# A minibinder for the arginine-rich loop of an RNA-binding S4 protein

An arginine flanked by two more arginines marks the centre of this site, an exposed, positively charged loop. The target is a ribosome-associated RNA-binding S4 protein from the Terrabacteria group, or possibly one domain of it, and the binder is a helical protein of 87 residues. All structures and binding effects described here come from computation, and none has been measured in a laboratory.

Target sequence: MPERTVAISTDTIKLDAFLKWAGAAQTGGEAKQRIQRGEVQVNGVPERRRGRLLRPGDRVHLSGQPPLLVARGSV

Starting binder: SMEEYLASMSPERRAVQEAMYAVSDQLEDAIDEGKASVLSPDERRELEETFERYDRYMPAPKEYPISSQARVVVDMARILAIILARQ

In silico complex, binder last:
């Protein structure tokens, strides 16, 4: 599946917030549950800490969805 | 997958990895519930530094000694205990 680029407006974003921002999870509770179940990879490695800070260049993959590339907004 | 990832580790390293998950889940829950407000500025800095080590070690467990990861578990558990004792 092709990677989708998702721009963030800050230097970092928490993993659970990113999943909501990208539309990969509908709520913070959904994001938390999917992360804690091990359904999310960051840079190819399962991540269970929902507060993990992501930076531009990080790759996030939620099972059953396209991989996401974190990018810094053009501004 | 998580199952494949954990299966790639020795039993000792896997046990430490799973302890890191369990304690961090409890600590994150306490933070979300506002319970970490009882921490002093120094204790909050320690919490932040401990999570930085967590985030560094978790993606690359074989690049670090098991004892380094175990120290993260001990430090998180100690901070969690402080939070719970001061409720």
């Amino acid at each position: 599946m092709p990677e989708r680029t998702v721009a963030i407006s800050t230097d970092t974003i928490k993993l659970d917030a990113f999943l909501k921002w990208a539309g990969a999870a509908q709520t913070g509770g959904e994001a938390k549950q999917r992360i804690q179940r091990g359904e999310v990879q960051v840079n190819g490695v399962p991540e269970r800490r929902r507060g993990r800070l992501l930076r531009p260049g990080d790759r996030v993959h939620l099972s059953g969805q396209p991989p996401l590339l974190v990018a810094r907004g053009s501004v | 997958s998580m199952e494949e990832y954990l299966a790639s580790m020795s039993p000792e390293r896997r046990a430490v990895q799973e302890a890191m998950y369990a304690v961090s889940d409890q600590l994150e829950d306490a933070i979300d519930e506002g319970k970490a407000s009882v921490l002093s500025p120094d204790e909050r800095r320690e919490l932040e530094e401990t999570f930085e080590r967590y985030d560094r070690y978790m993606p690359a467990p074989k690049e670090y000694p098991i004892s380094s990861q175990a120290r993260v578990v001990v430090d998180m558990a100690r901070i969690l205990a402080i939070i719970l004792a001061r409720q």

The central arginine is the target's Arg49, in a loop that runs through Val45, Pro46, Glu47, Arg48, Arg49, Arg50, Gly51, Arg52 and Leu53. In the starting complex, helices 2 and 3 of the binder meet the arginines with acidic and aromatic side chains, while helix 1 lies against Val45, Pro46 and Arg48. Each variant is compared with the parent sequence, meaning the best design at that point.

## The arginine loop and the helices around it

Q17Y replaces a glutamine in binder helix 2 that has no lasting contact with the target. In the calculations, the mutation appears to boost binding, and it enters the parent sequence. Tyr17 only grazes the target's Arg48, but its neighbours shift. Binder Asp25 gives up its salt bridge to Arg48 for one to Arg50 and a hydrogen bond to the target's Gln36, while binder Glu28 settles against Arg50. The gain may come from this reseating of helix 2.

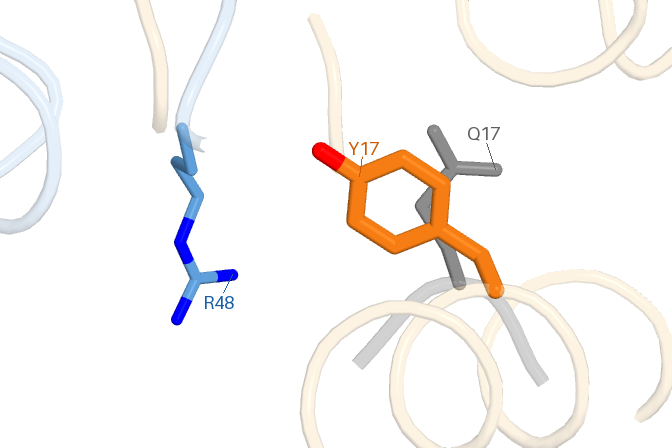
Q17Y beside the target's Arg48, with the old side chain gray, the new one orange and target residues blue. Throughout, dashed lines are the polar contacts of just the one model drawn; a bond that most other predictions lack is treated as absent in the text.

S68D puts a carboxylate in helix 4, where the serine makes no steady target contact. This variant is predicted to bind more loosely and is set aside. The aspartate does not engage the target either, so the contacts leave the loss unexplained.

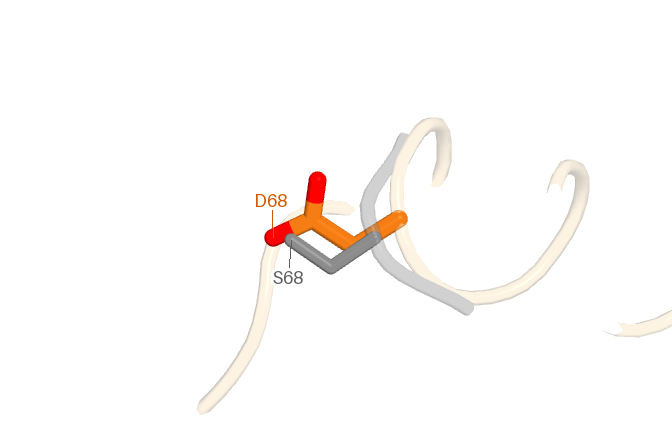
S68D, with no target residue near enough to be drawn.

F51N exchanges a helix 3 phenylalanine, which rests against the target's Arg49, for a small amide. Put simply, the binder is expected to stick less tightly, and Phe51 stays. Asn51 still touches Arg49 and adds a hydrogen bond to it, but binder Glu28 loses its salt bridge to Arg50. A broad aromatic face probably suits this arginine better than a polar partner does.

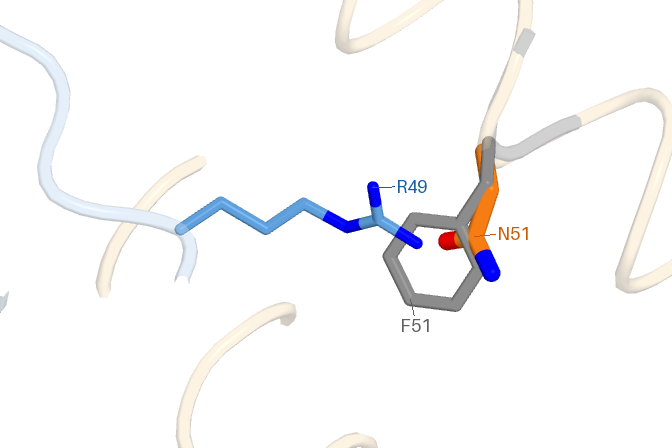
F51N and the target's Arg49.

E18L removes a helix 2 carboxylate that, in the parent sequence, forms a salt bridge with the target's Arg48. Predicted binding is far weaker, and the variant is dropped. Leucine merely brushes Arg48. Binder Pro59 also loses contact with Val45, and binder Asp55 no longer sits near the like-charged Glu47. With Asp25 now turned toward Arg50, Glu18 is probably the main charge partner of Arg48, a role leucine cannot fill.

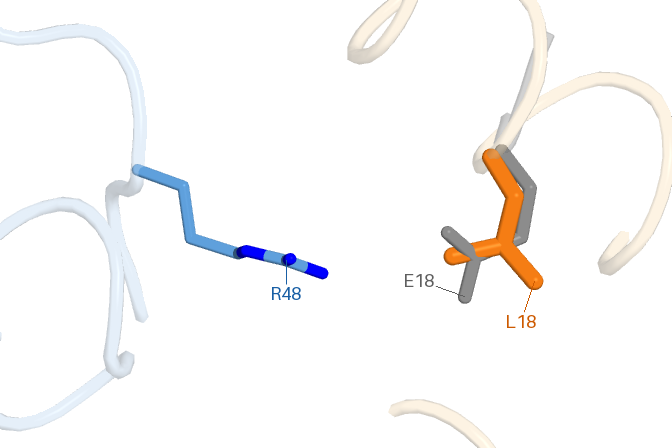
E18L and the target's Arg48.

D55Y alters a helix 3 aspartate that pairs with the target's Arg49, leans on Arg52 and lies close to Glu47. In this model, the mutation leaves the binder much worse at binding, and it is not kept. The complex cannot be placed reliably, so no new contacts can be described. Lost charge and added bulk are both plausible causes.

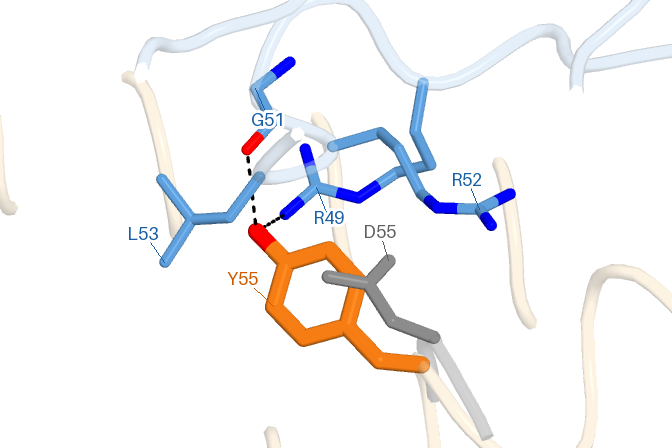
D55Y with the target's Arg49, Gly51, Arg52 and Leu53.

F51H swaps the phenyl ring lying against the target's Arg49 for a smaller, polar ring. The model estimates that this diminishes binding, so phenylalanine remains. Like asparagine, histidine touches Arg49 and hydrogen-bonds to it. Both substitutions gain a bond yet fare worse, which suggests that a large nonpolar surface matters more here.

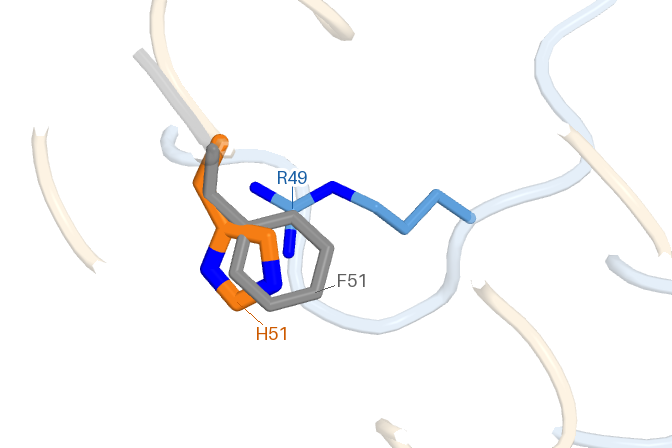
F51H and the target's Arg49.

## The Val45–Pro46 edge and helices 3 and 4

Y5F removes the hydroxyl from a helix 1 tyrosine that covers the target's Val45 and Pro46. The mutation appears neutral in the calculations, and the parent sequence keeps Tyr5. Phenylalanine covers the same residues, so the ring seems to supply what this nonpolar patch needs.

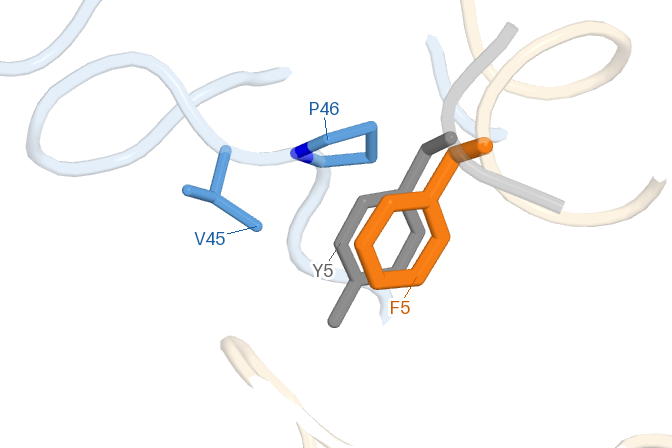
Y5F with the target's Val45 and Pro46.

D55E lengthens, by one methylene, the acid that bridges to the target's Arg49 and touches Arg52. This variant is predicted to bind more loosely and is not adopted. Glu55 keeps those contacts, escapes the nearby charge of Glu47 and hydrogen-bonds to the backbone of Leu53. However, the binder's Glu28 loses its salt bridge to Arg50, and its Pro59 leaves Val45. The longer side chain may nudge the binder out of register. Taken with D55Y, this suggests that size matters here, and that charge alone is not enough.

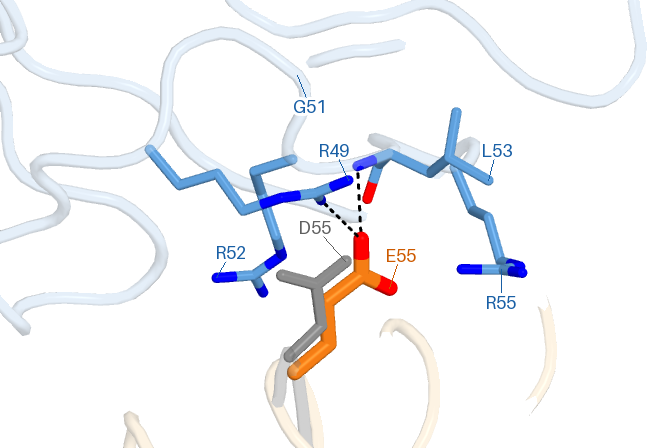
D55E with the target's Arg49, Gly51, Arg52, Leu53 and Arg55.

V73I slightly enlarges a helix 4 side chain with no persistent target contact. The binder is expected to stick more tightly, and Ile73 joins the parent sequence. Isoleucine also stays clear of the target. Better packing within the binder is possible, but the interface offers no explanation.

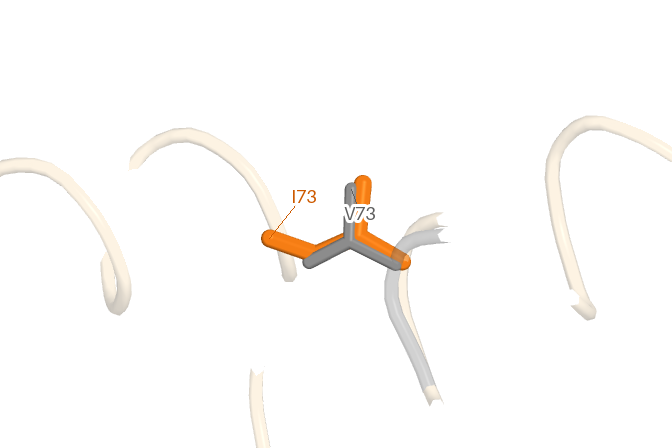
V73I, with no target residue within drawing distance.

P59A changes a proline in a binder loop that rests on the target's Val45. Computed binding is on par with that of the parent sequence, which retains the proline. Alanine only skims Val45, so this contact probably contributes little.

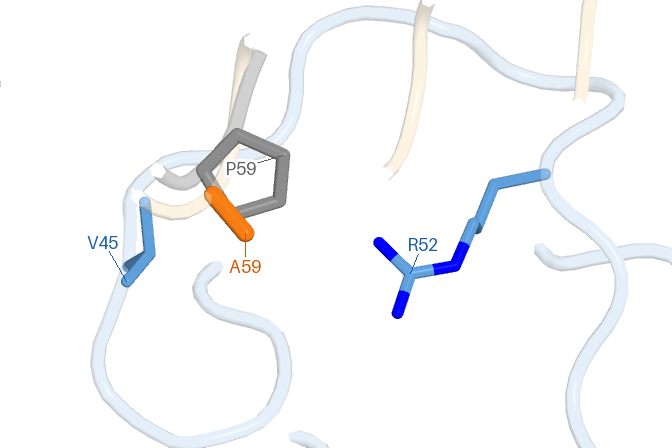
P59A with the target's Val45 and Arg52.

M2F puts a ring near the start of helix 1, where methionine lies against the target's Pro46 and Arg48. In this model, the mutation leaves the binder better at binding, and it is carried forward. Phe2 preserves those contacts and extends them to the target's Arg37 and Gly38. The flat, rigid ring likely covers this edge of the site more fully than the flexible methionine.

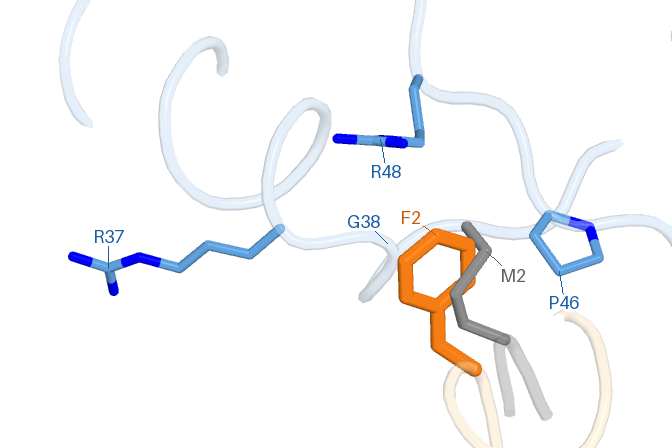
M2F with the target's Arg37, Gly38, Pro46 and Arg48.

## Helix 2, the Arg50 region and helix 4

Y17F strips the hydroxyl from the binder tyrosine that grazes the target's Arg48. The model estimates a large drop in binding, so Tyr17 stays. Phenylalanine touches Arg48 just as lightly, but binder Glu28 loses its hydrogen bond to the backbone of Arg50. Since tyrosine outperforms both glutamine and phenylalanine, ring and hydroxyl may be needed together, although no direct contact shows what the hydroxyl does.

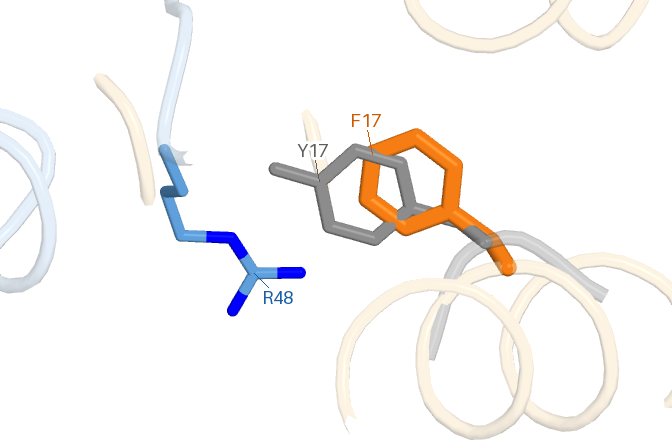
Y17F and the target's Arg48.

S68D is now made in a parent sequence carrying Q17Y, V73I and M2F, with Ser68 still making no steady target contact. In the calculations, it appears to compromise binding severely, and it is again rejected. Asp68 remains out of contact, while Glu28 loses its bond to the backbone of the target's Arg50. An indirect effect through the binder's own structure could account for both results at this position.

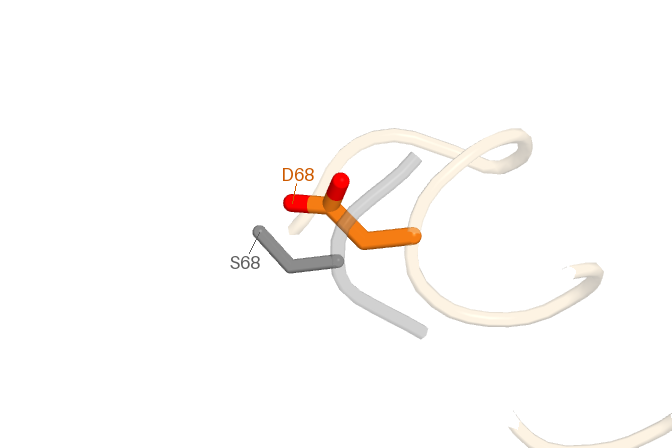
S68D in the updated parent sequence, with no target residue close enough to be drawn.

E28N shortens and neutralizes a helix 2 glutamate. In the parent sequence, it lies against the target's Arg49 and Arg50, forms salt bridges with both and hydrogen-bonds to the backbone of Arg50 and Gly51. The variant is predicted to bind far more loosely and is discarded. No dependable arrangement of the complex emerges. Asparagine presumably lacks the charge and reach to hold this network together, though the variant cannot separate the two.

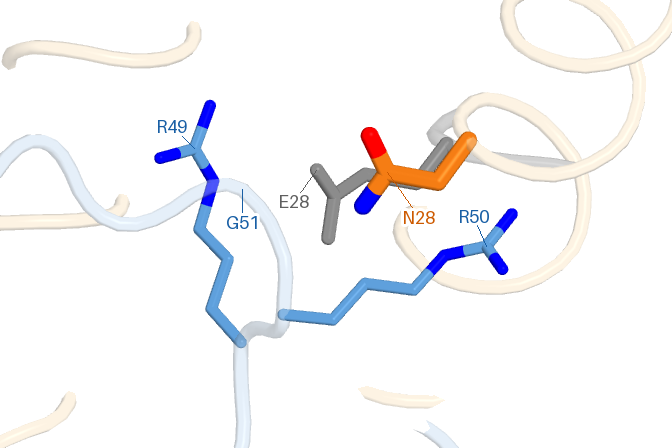
E28N with the target's Arg49, Arg50 and Gly51.

Y21F removes the hydroxyl from a helix 2 tyrosine that, in the parent sequence, rests on the target's Arg48 and hydrogen-bonds to Gln36. The binder is expected to stick less tightly, and Tyr21 is retained. Phe21 touches both residues but cannot form the hydrogen bond, and Glu28 again loses its bond to the Arg50 backbone. The hydroxyl probably helps to fix helix 2 in place.

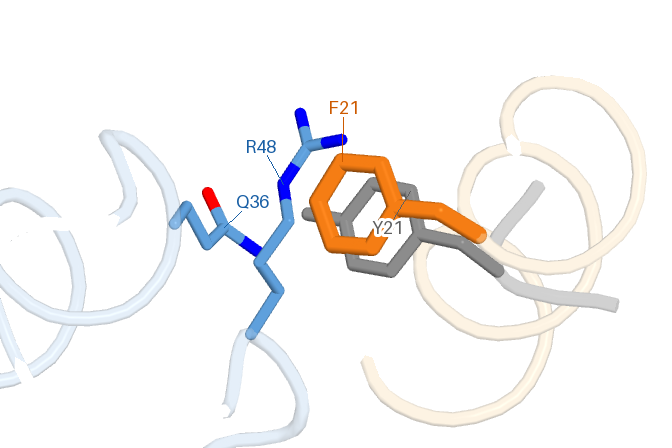
Y21F with the target's Gln36 and Arg48.

A81V adds a branched side chain in helix 4, where alanine has no stable target contact. Predicted binding is far weaker than that of the parent sequence, which keeps Ala81. Valine makes no such contact either, so the interface does not account for the result. Crowding within the binder, or valine's lower helix propensity, may be responsible.

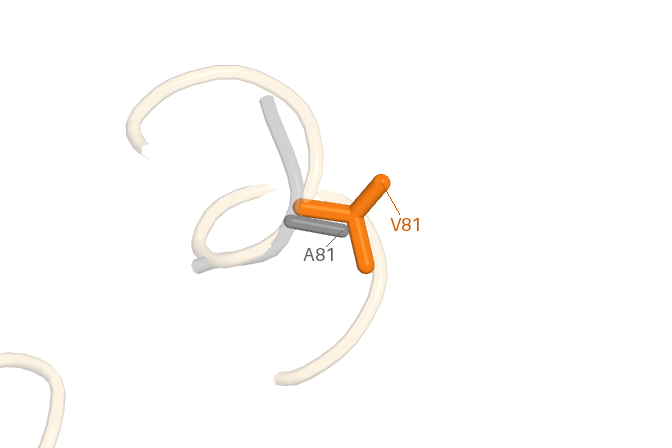
A81V, with no target residue near enough to be drawn.

## The assembled interface

The best design combines Q17Y, V73I and M2F. It is predicted to bind far better than the starting binder, and its interface is modelled with confidence.

Final binder: SFEEYLASMSPERRAVYEAMYAVSDQLEDAIDEGKASVLSPDERRELEETFERYDRYMPAPKEYPISSQARVIVDMARILAIILARQ

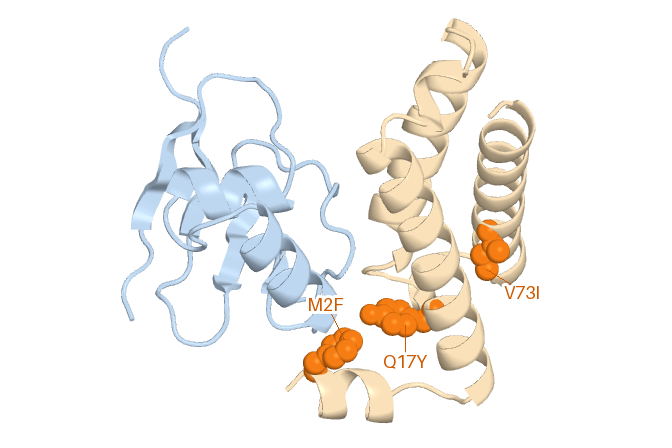
The whole final complex, with the target pale blue, the binder pale orange and the side chains that differ from the start as orange spheres.

The predictions favor a binder that meets the target's arginines with precisely placed acids: Glu18 for Arg48, Glu28 for Arg49, Arg50 and the adjoining backbone, and the short Asp55 for Arg49. The binder's Asp25, Asp29 and Asp32 also pair with Arg50, and its Tyr54 lies against Arg49, although these positions are untested.

Aromatic side chains complete the surface. The predictions favor phenylalanine at binder position 51 against Arg49, and at position 2 across Arg37, Gly38, Pro46 and Arg48. They prefer tyrosine at positions 17 and 21, the latter bonding to Gln36. Either ring serves at position 5, and position 59 tolerates alanine. Away from the target, they favor Ser68, Ile73 and Ala81.

The changes to avoid, on this computed evidence, are neutralizing the acids at 18, 28 or 55, enlarging Asp55, removing the hydroxyls at 17 or 21, and trading the nonpolar face of Phe51 for a hydrogen bond.